Mutating a nanobody against RusA

The target was the crossover junction endodeoxyribonuclease RusA.

Target sequence: MITLVLPFPPSMNTYWRNLNGRTLLSAKGRRYKSEVIAAVYEQLKKKPKPITDNVAVKVEFYPPNNIRRDMDNYFKALFDSLTTAGVWVDDSQIKRIESDWLNDNKGMVLISICEKAA

Starting nanobody, numbered sequentially along the chain: EVQLLESGGGLVQAGDSLRLSCAASGRPASLYSMGWFRQAPGKEREFVAAISGYNGRTYYADSVKGRFTISRDNAKNTVYLQMNSLKPEDTAIYYCAAILSVDPDLLRSVSAMDYWGQGTQVTVSS

Predicted complex (target, then binder):
């Protein structure tokens, strides 16, 4: 089981941008992804070897303020960034998600990742 | 629940060095940012130093920069404060504290801490 403390992700509406019919990473998206890569390396003390089995994740969101937010807008940036960081091979490995929304204005997310057995 | 136990306080002369330790137990303490705060007689508790569990960065109050060094041994879940060139003004109860956060401003904030130790007395005589 891997547990990581990461910055609160941008919404998918601000993580991506469209240019000439293509979906590209925004400046905020690039910054978030870079922060996640560095945090994963620091917290695991090494470059991770990607999990290849199916995974279950538990995500605790701690938003930075009380602005109204739809929880489902924040998974994609988080999972895409973790894929790039090498925690797993691809988002399709995620077969179970538990999630909570916690109001203490910390501006972070806590994610726990477990390999699923068969 | 994280529990924090400080050690290493004592009475020393001005100019001496002292090393404080804070052992953490409970939930994965390695994810918590940890630091030191101090409270001199008649004063409010103030930030001294912190090390981030998120990115490993260290932060210091201006009054201790260059003299104090914070470090962490993740294998022992222990944070250290090496205090060199101690001054009588450093006399205080030193508290270990922990917070789960990525925000460096929260690491410096007394009111933001999730957990506190009981404190260890450091007395620096002139």
């Amino acid at each position: 089981m891997i547990t990581l403390v990461l910055p609160f992700p941008p919404s998918m509406n601000t993580y991506w941008r469209n240019l000439n019919g293509r979906t590209l990473l925004s400046a905020k998206g690039r910054r978030y992804k870079s922060e996640v890569i560095a945090a994963v390396y620091e917290q695991l003390k090494k470059k991770p070897k990607p999990i290849t089995d199916n995974v279950a994740v538990k995500v605790e969101f701690y938003p930075p303020n009380n602005i109204r937010r739809d929880m489902d807008n924040y998974f994609k940036a988080l999972f895409d960034s973790l894929t790039t960081a090498g925690v797993w091979v691809d988002d399709s490995q995620i077969k179970r998600i538990e999630s909570d929304w916690l109001n203490d204005n910390k501006g972070m997310v806590l994610i726990s990742i477990c390999e699923k057995a068969a | 629940e994280v529990q924090l136990l400080e050690s290493g306080g004592g009475l020393v002369q001005a100019g001496d060095s002292l090393r404080l330790s804070c052992a953490a137990s409970g939930r994965p303490a390695s994810l918590y940012s940890m630091g030191w705060f101090r409270q001199a007689p008649g004063k409010e508790r103030e930030f001294v130093a912190a090390i981030s569990g998120y990115n490993g960065r260290t932060y210091y109050a201006d009054s201790v920069k260059g003299r104090f060094t914070i470090s962490r041994d993740n294998a022992k879940n222990t944070v250290y404060l090496q205090m060199n060139s101690l001054k009588p003004e450093d006399t205080a109860i030193y508290y270990c504290a922990a917070i789960l956060s990525v925000d460096p401003d929260l690491l410096r904030s007394v009111s933001a801490m999730d957990y506190w130790g009981q404190g260890t007395q450091v007395t620096v005589s002139s």

Every structure and binding outcome here was predicted by computation, and none was measured.

1. Against the starting design, A29S with D114E was predicted to win on binding. Binder position 29, in CDR1, had no stable contact as either alanine or serine. In CDR3, D114 formed a salt bridge with target K106, and E114 kept it. Glutamate's extra methylene may have let it reach the lysine more comfortably, but the contacts showed no clear reason for the gain, and neither mutation was tested alone. This candidate became the baseline.

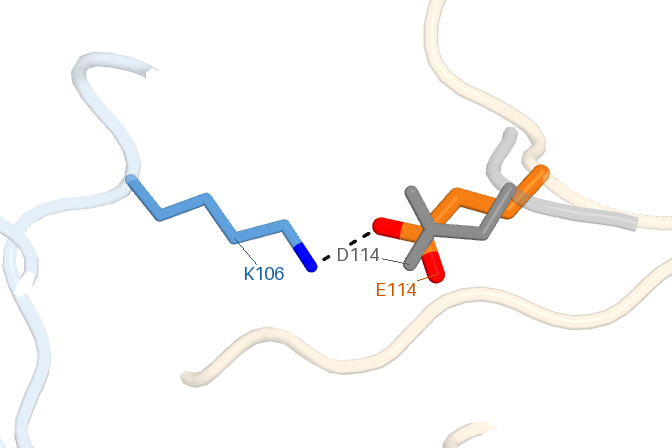
D114E beside target K106, with the old side chain in gray, the new one in orange and target residues in blue. In every panel, a dashed line is a polar contact in that particular model; a bond that most other predictions lack is treated as absent in the text.

2. With Y54R and E114D adopted, the binder was predicted to hold the target far more loosely. The model could no longer place it reliably. In the baseline, Y54 in CDR2 lay against target V5, L6, P7 and A39 and made a backbone hydrogen bond to Q43. Aspartate at 114 had already worked in the starting design, so the likelier cause was arginine, a charged group on a mostly nonpolar patch. The baseline stayed.

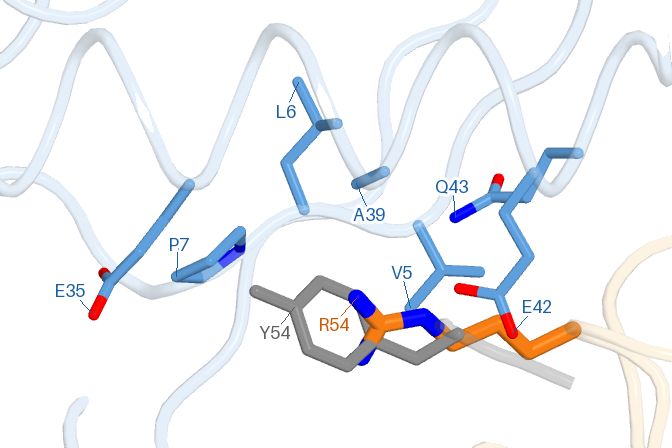
Y54R with target V5, L6, P7, E35, A39, E42 and Q43.

3. In the Y54F plus L100G variant, predicted binding was much weaker than in the baseline. No dependable bound arrangement emerged. Binder L100, in CDR3, had rested on target V5, M108 and L110 and made a backbone hydrogen bond to K106. Glycine removed that whole side chain and probably loosened the loop, whereas phenylalanine at 54 removed only a hydroxyl. That made L100G the stronger suspect, and neither mutation was kept.

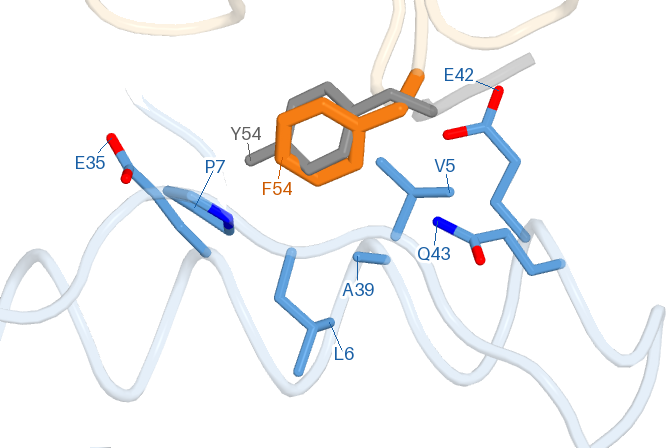
Y54F among target V5, L6, P7, E35, A39, E42 and Q43.

4. In this binder, N55F with S101K sharply reduced predicted binding. Both original residues were peripheral: N55 in CDR2 only brushed target E42, and S101 in CDR3 only grazed M108. Even so, the variant had no trustworthy placement. Each mutation put a larger side chain next to a main contact residue, binder Y54 or L100, so crowding was plausible, though the light original contacts did not explain the loss. The pair was dropped.

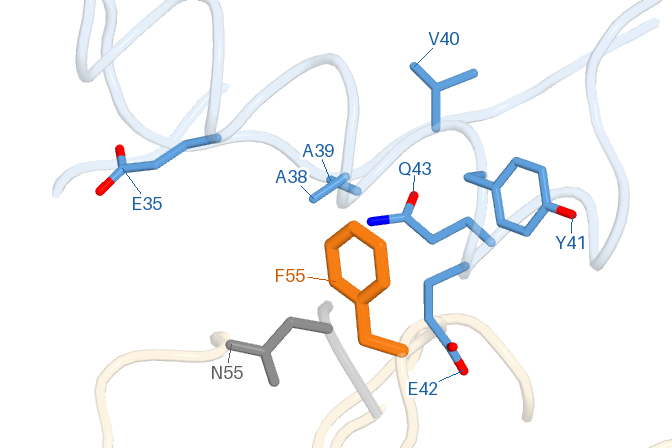
N55F near target E35 and A38 through Q43, with the variant overlaid on the earlier design's pose.

5. Should Y54F and S101T be adopted, the model suggested, the target would be held about equally tightly. Binder F54 still sat on target V5, P7 and A39 and kept the backbone hydrogen bond to Q43, although the L6 contact went. T101 grazed M108 just as serine had. The tyrosine hydroxyl therefore looked dispensable, which also pointed to L100G as the problem in candidate 3. The baseline was unchanged.

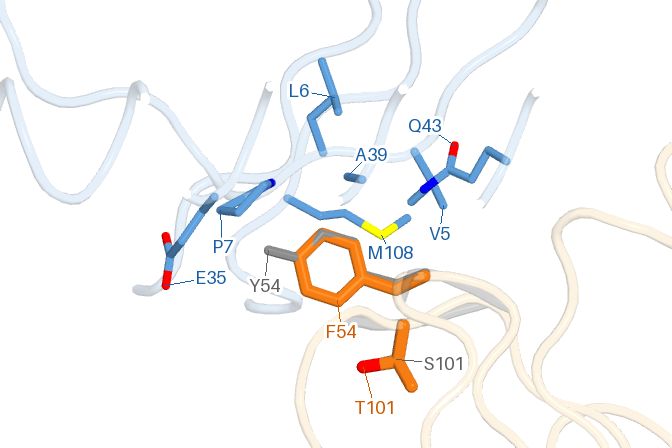
Y54F and S101T with target V5, L6, P7, E35, A39, Q43 and M108.

6. Our model estimated that N55R with L100V greatly diminished binding. It found no convincing way to seat the binder. Valine is hydrophobic, but it is shorter than leucine and branches closer to the backbone, so it may have failed to span target V5, M108 and L110. Any attraction between binder R55 and nearby target E42 did not rescue the pair. The two effects could not be separated, and both mutations were discarded.

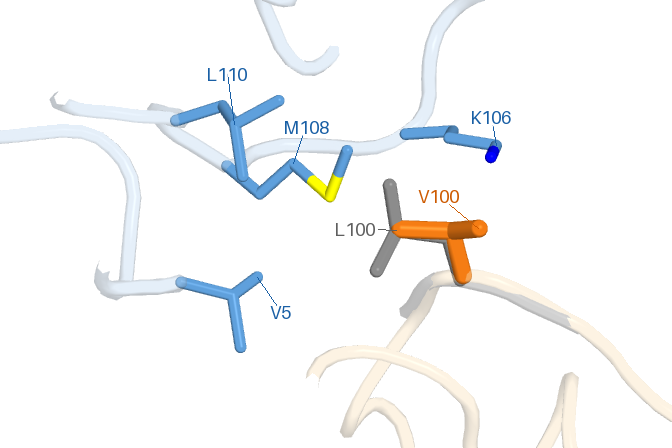
L100V near target V5, K106, M108 and L110, with the variant superimposed on the earlier design's pose.

7. Against the baseline, V102L likely lost on binding. Binder V102, in CDR3, had fitted against target V5, L6 and M108. Leucine kept M108 and touched P7, but gave up V5 and L6, and binder L100 also lost its contact with V5. The longer side chain seemed to ease the loop away from that target strand, so extra hydrophobic bulk brought a poorer fit. Valine stayed.

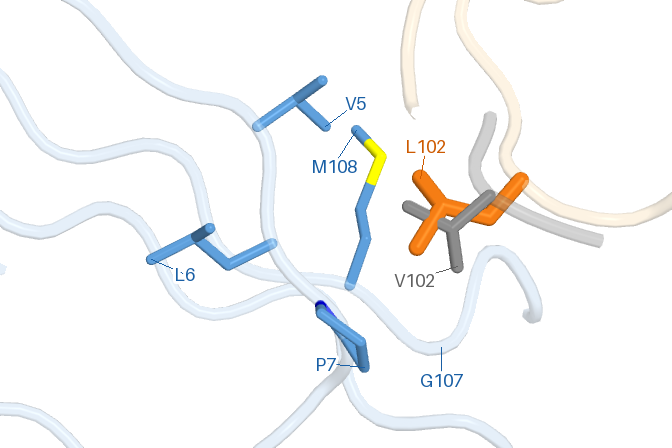
V102L beside target V5, L6, P7, G107 and M108.

8. Once L31Y was introduced, the binder was expected to bind more loosely. In CDR1, L31 had contacted target T3, V5 and Q43. Tyrosine retained T3 and V5 and traded Q43 for L110, while binder V102 came off target L6. The larger ring may have found room only by disturbing the CDR3 packing on the same strand. Leucine was retained.

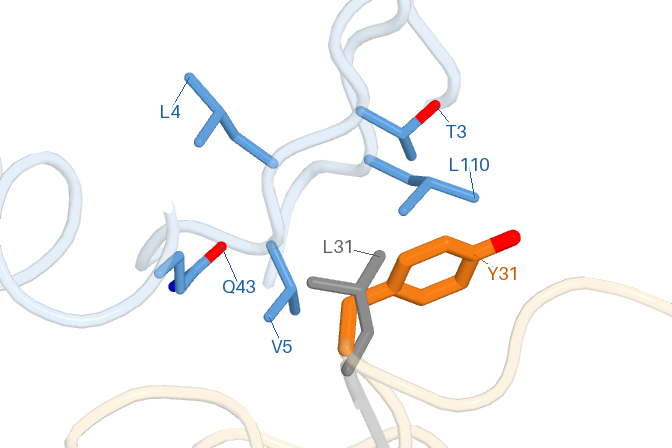
L31Y with target T3, L4, V5, Q43 and L110.

9. In the variant carrying L100F and E114S, the modelled hold on the target was far weaker than in the baseline. Its position on the target became uncertain. Both of the binder residues that engaged target K106 had changed: serine could not form the salt bridge, and a rigid phenyl ring may not have fitted where leucine lay on V5, M108 and L110. Either could have been responsible, and neither went forward.

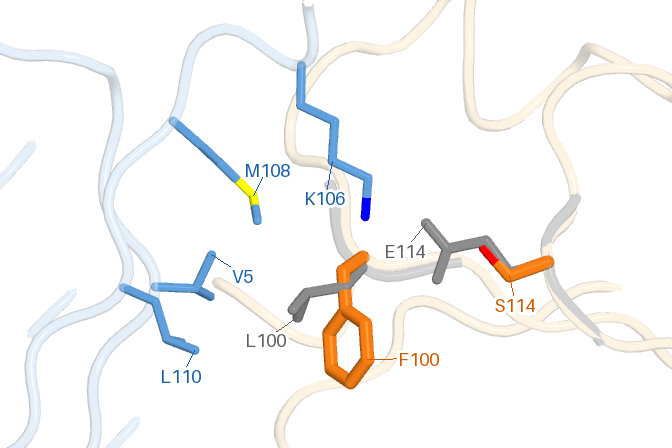
L100F and E114S near target V5, K106, M108 and L110, with the variant laid onto the earlier design's pose.

10. G56K together with L100R cut predicted binding heavily. No reliable complex was obtained. Binder G56, in CDR2, had only skimmed target E42, and a lysine there might have paired with that acid. Arginine at 100, however, brought a charge to a hydrophobic site beside the positive target K106. That seemed the more probable cause, although losing glycine's backbone freedom could have contributed. The baseline stood.

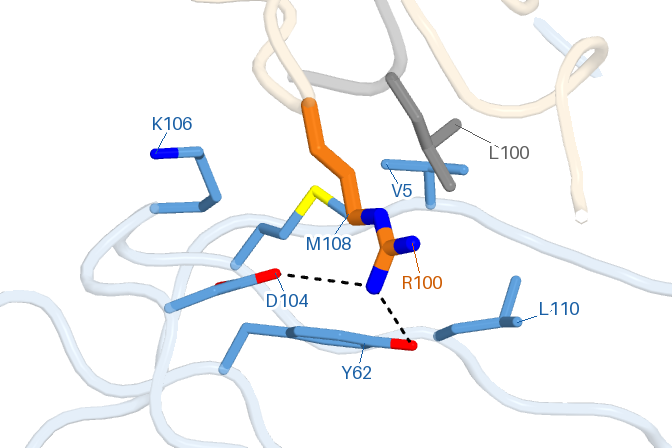
L100R with target V5, Y62, D104, K106, M108 and L110.

11. Should P28N be adopted, the prediction was that the target would be held more tightly. Proline at this CDR1 position had made no lasting contact, whereas asparagine lightly touched target T3 and L110. Binder N74, in the framework, also came to rest against target K45. The direct contacts were faint, so releasing proline's backbone constraint may have helped by letting the loop settle differently. P28N joined the baseline.

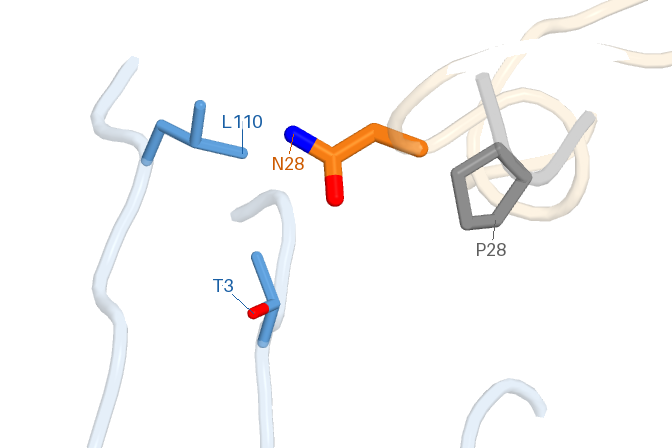
P28N beside target T3 and L110.

12. The model estimated that G53H with L106A boosted binding. In CDR2, G53 had hardly reached target Q43, but histidine packed against both V5 and Q43. Binder position 106, in CDR3, had no consistent contact before or after. The gain came despite binder L31 losing target L4, Y54 losing V5 and N74 losing K45. A ring filling the space between the target's strand and helix was the most visible explanation, but an indirect effect of L106A could not be excluded. Both mutations entered the baseline.

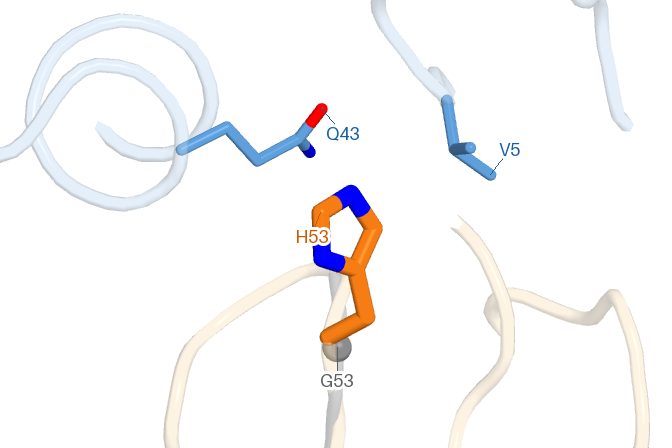
G53H with target V5 and Q43.

13. Against this baseline, Y54E likely lost on binding by a wide margin. Tyrosine had been covering target P7 and A39, with its backbone hydrogen bond to Q43, and with glutamate the model could not dock the binder with confidence. This single mutation showed how sensitive the position was. A carboxylate offers little to a nonpolar surface and might also be repelled by target E42. Together with candidate 2, it suggested that neither charge suited the site, and tyrosine stayed.

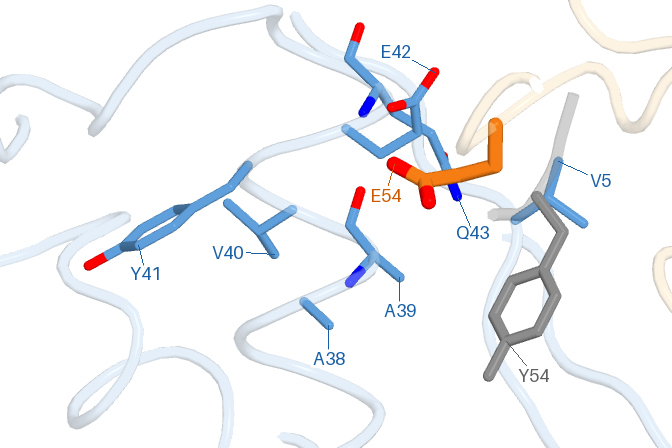
Y54E near target V5 and A38 through Q43, with the variant overlaid on the earlier design's pose.

14. With L100S in place, the binder was predicted to bind far more loosely. Leucine had been packing against target V5 and M108 and making the backbone hydrogen bond to K106, and the serine variant had no credible bound structure. Here position 100 was changed alone. Serine has the same backbone groups as leucine, so the loss most likely came from removing the hydrophobic side chain. It was not kept.

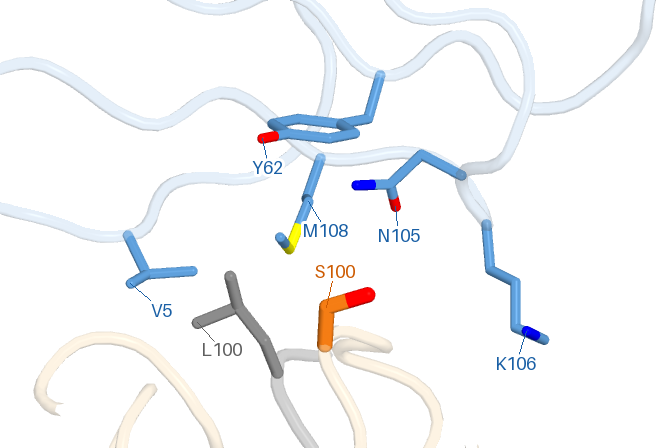
L100S with target V5, Y62, N105, K106 and M108.

15. In the N55Y plus V102A variant, computed binding was much weaker than in the baseline. The binder shifted on the target. Position 55 left target E42 and, as tyrosine, only brushed E60, Y62, K106 and L110. A102 gave up valine's packing on V5, L6 and M108 for glancing contacts with T3 and L110. Binder Y54 regained V5, but its backbone hydrogen bond to Q43 was lost, as was the one from L100 to K106. Alanine may have been too small to hold the loop in place, or tyrosine may have forced the move. The baseline remained.

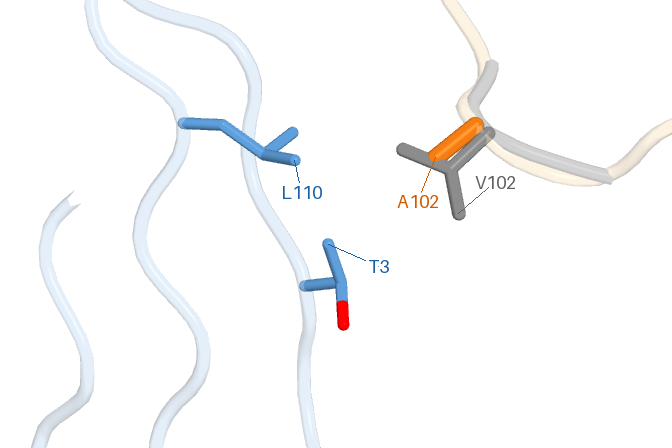
V102A near target T3 and L110, with the earlier binder laid onto the variant's pose.

16. In this binder, L31I with Y54L greatly reduced predicted binding. Binder I31 actually touched more of the target, adding V5 and L110 to leucine's T3 contact. L54 kept P7 and the backbone hydrogen bond to Q43 but lost A39. Since phenylalanine had been tolerated at 54, the site may have needed a flat ring that could cover both P7 and A39, although L31I could have shared the blame. Neither mutation was adopted.

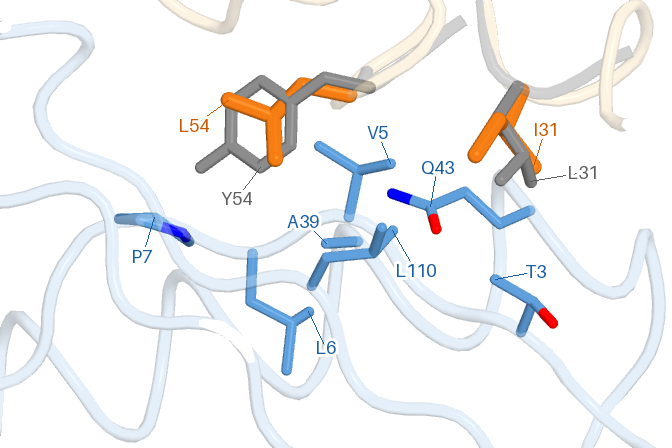
Y54L and L31I with target T3, V5, L6, P7, A39, Q43 and L110.

The best design overall was candidate 12, which carried P28N, A29S, G53H, L106A and D114E. It had a confidently modelled interface and was predicted to bind far better than the starting nanobody.

Final sequence: EVQLLESGGGLVQAGDSLRLSCAASGRNSSLYSMGWFRQAPGKEREFVAAISHYNGRTYYADSVKGRFTISRDNAKNTVYLQMNSLKPEDTAIYYCAAILSVDPDALRSVSAMEYWGQGTQVTVSS

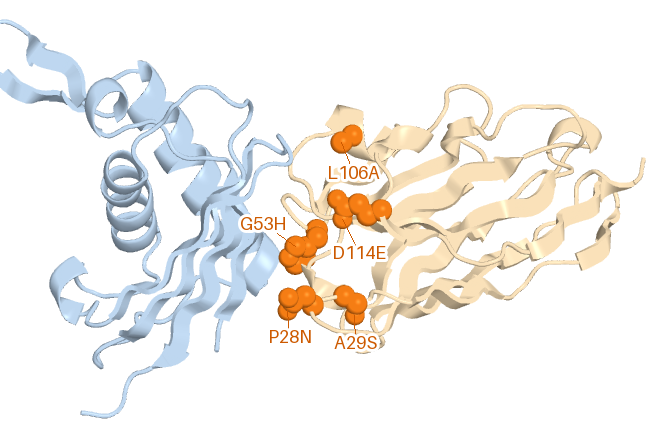
The whole final complex, with the target in pale blue, the binder in pale orange and the side chains that differ from the start as orange spheres.

For this target, the predictions favored closely fitted hydrophobic side chains on the surface around target V5, P7 and M108. That meant leucine at binder 100 against V5 and M108, valine at 102 against V5, L6 and M108, and an aromatic ring at 54 over P7 and A39, with backbone hydrogen bonds from 54 to Q43 and from 100 to K106. Around that core they favored leucine at 31 on T3, histidine at 53 on V5 and Q43, asparagine over proline at 28, and an acid at 114 to pair with K106, though the H53 and E114 gains each came with a second mutation.

The predictions argued against charge at binder 54, a small polar residue at 100, and extra bulk at 31 or 102. Every other replacement of L100, and every larger residue tried at 55 or 56, also fared poorly, but only in pairs, so those warnings were less certain.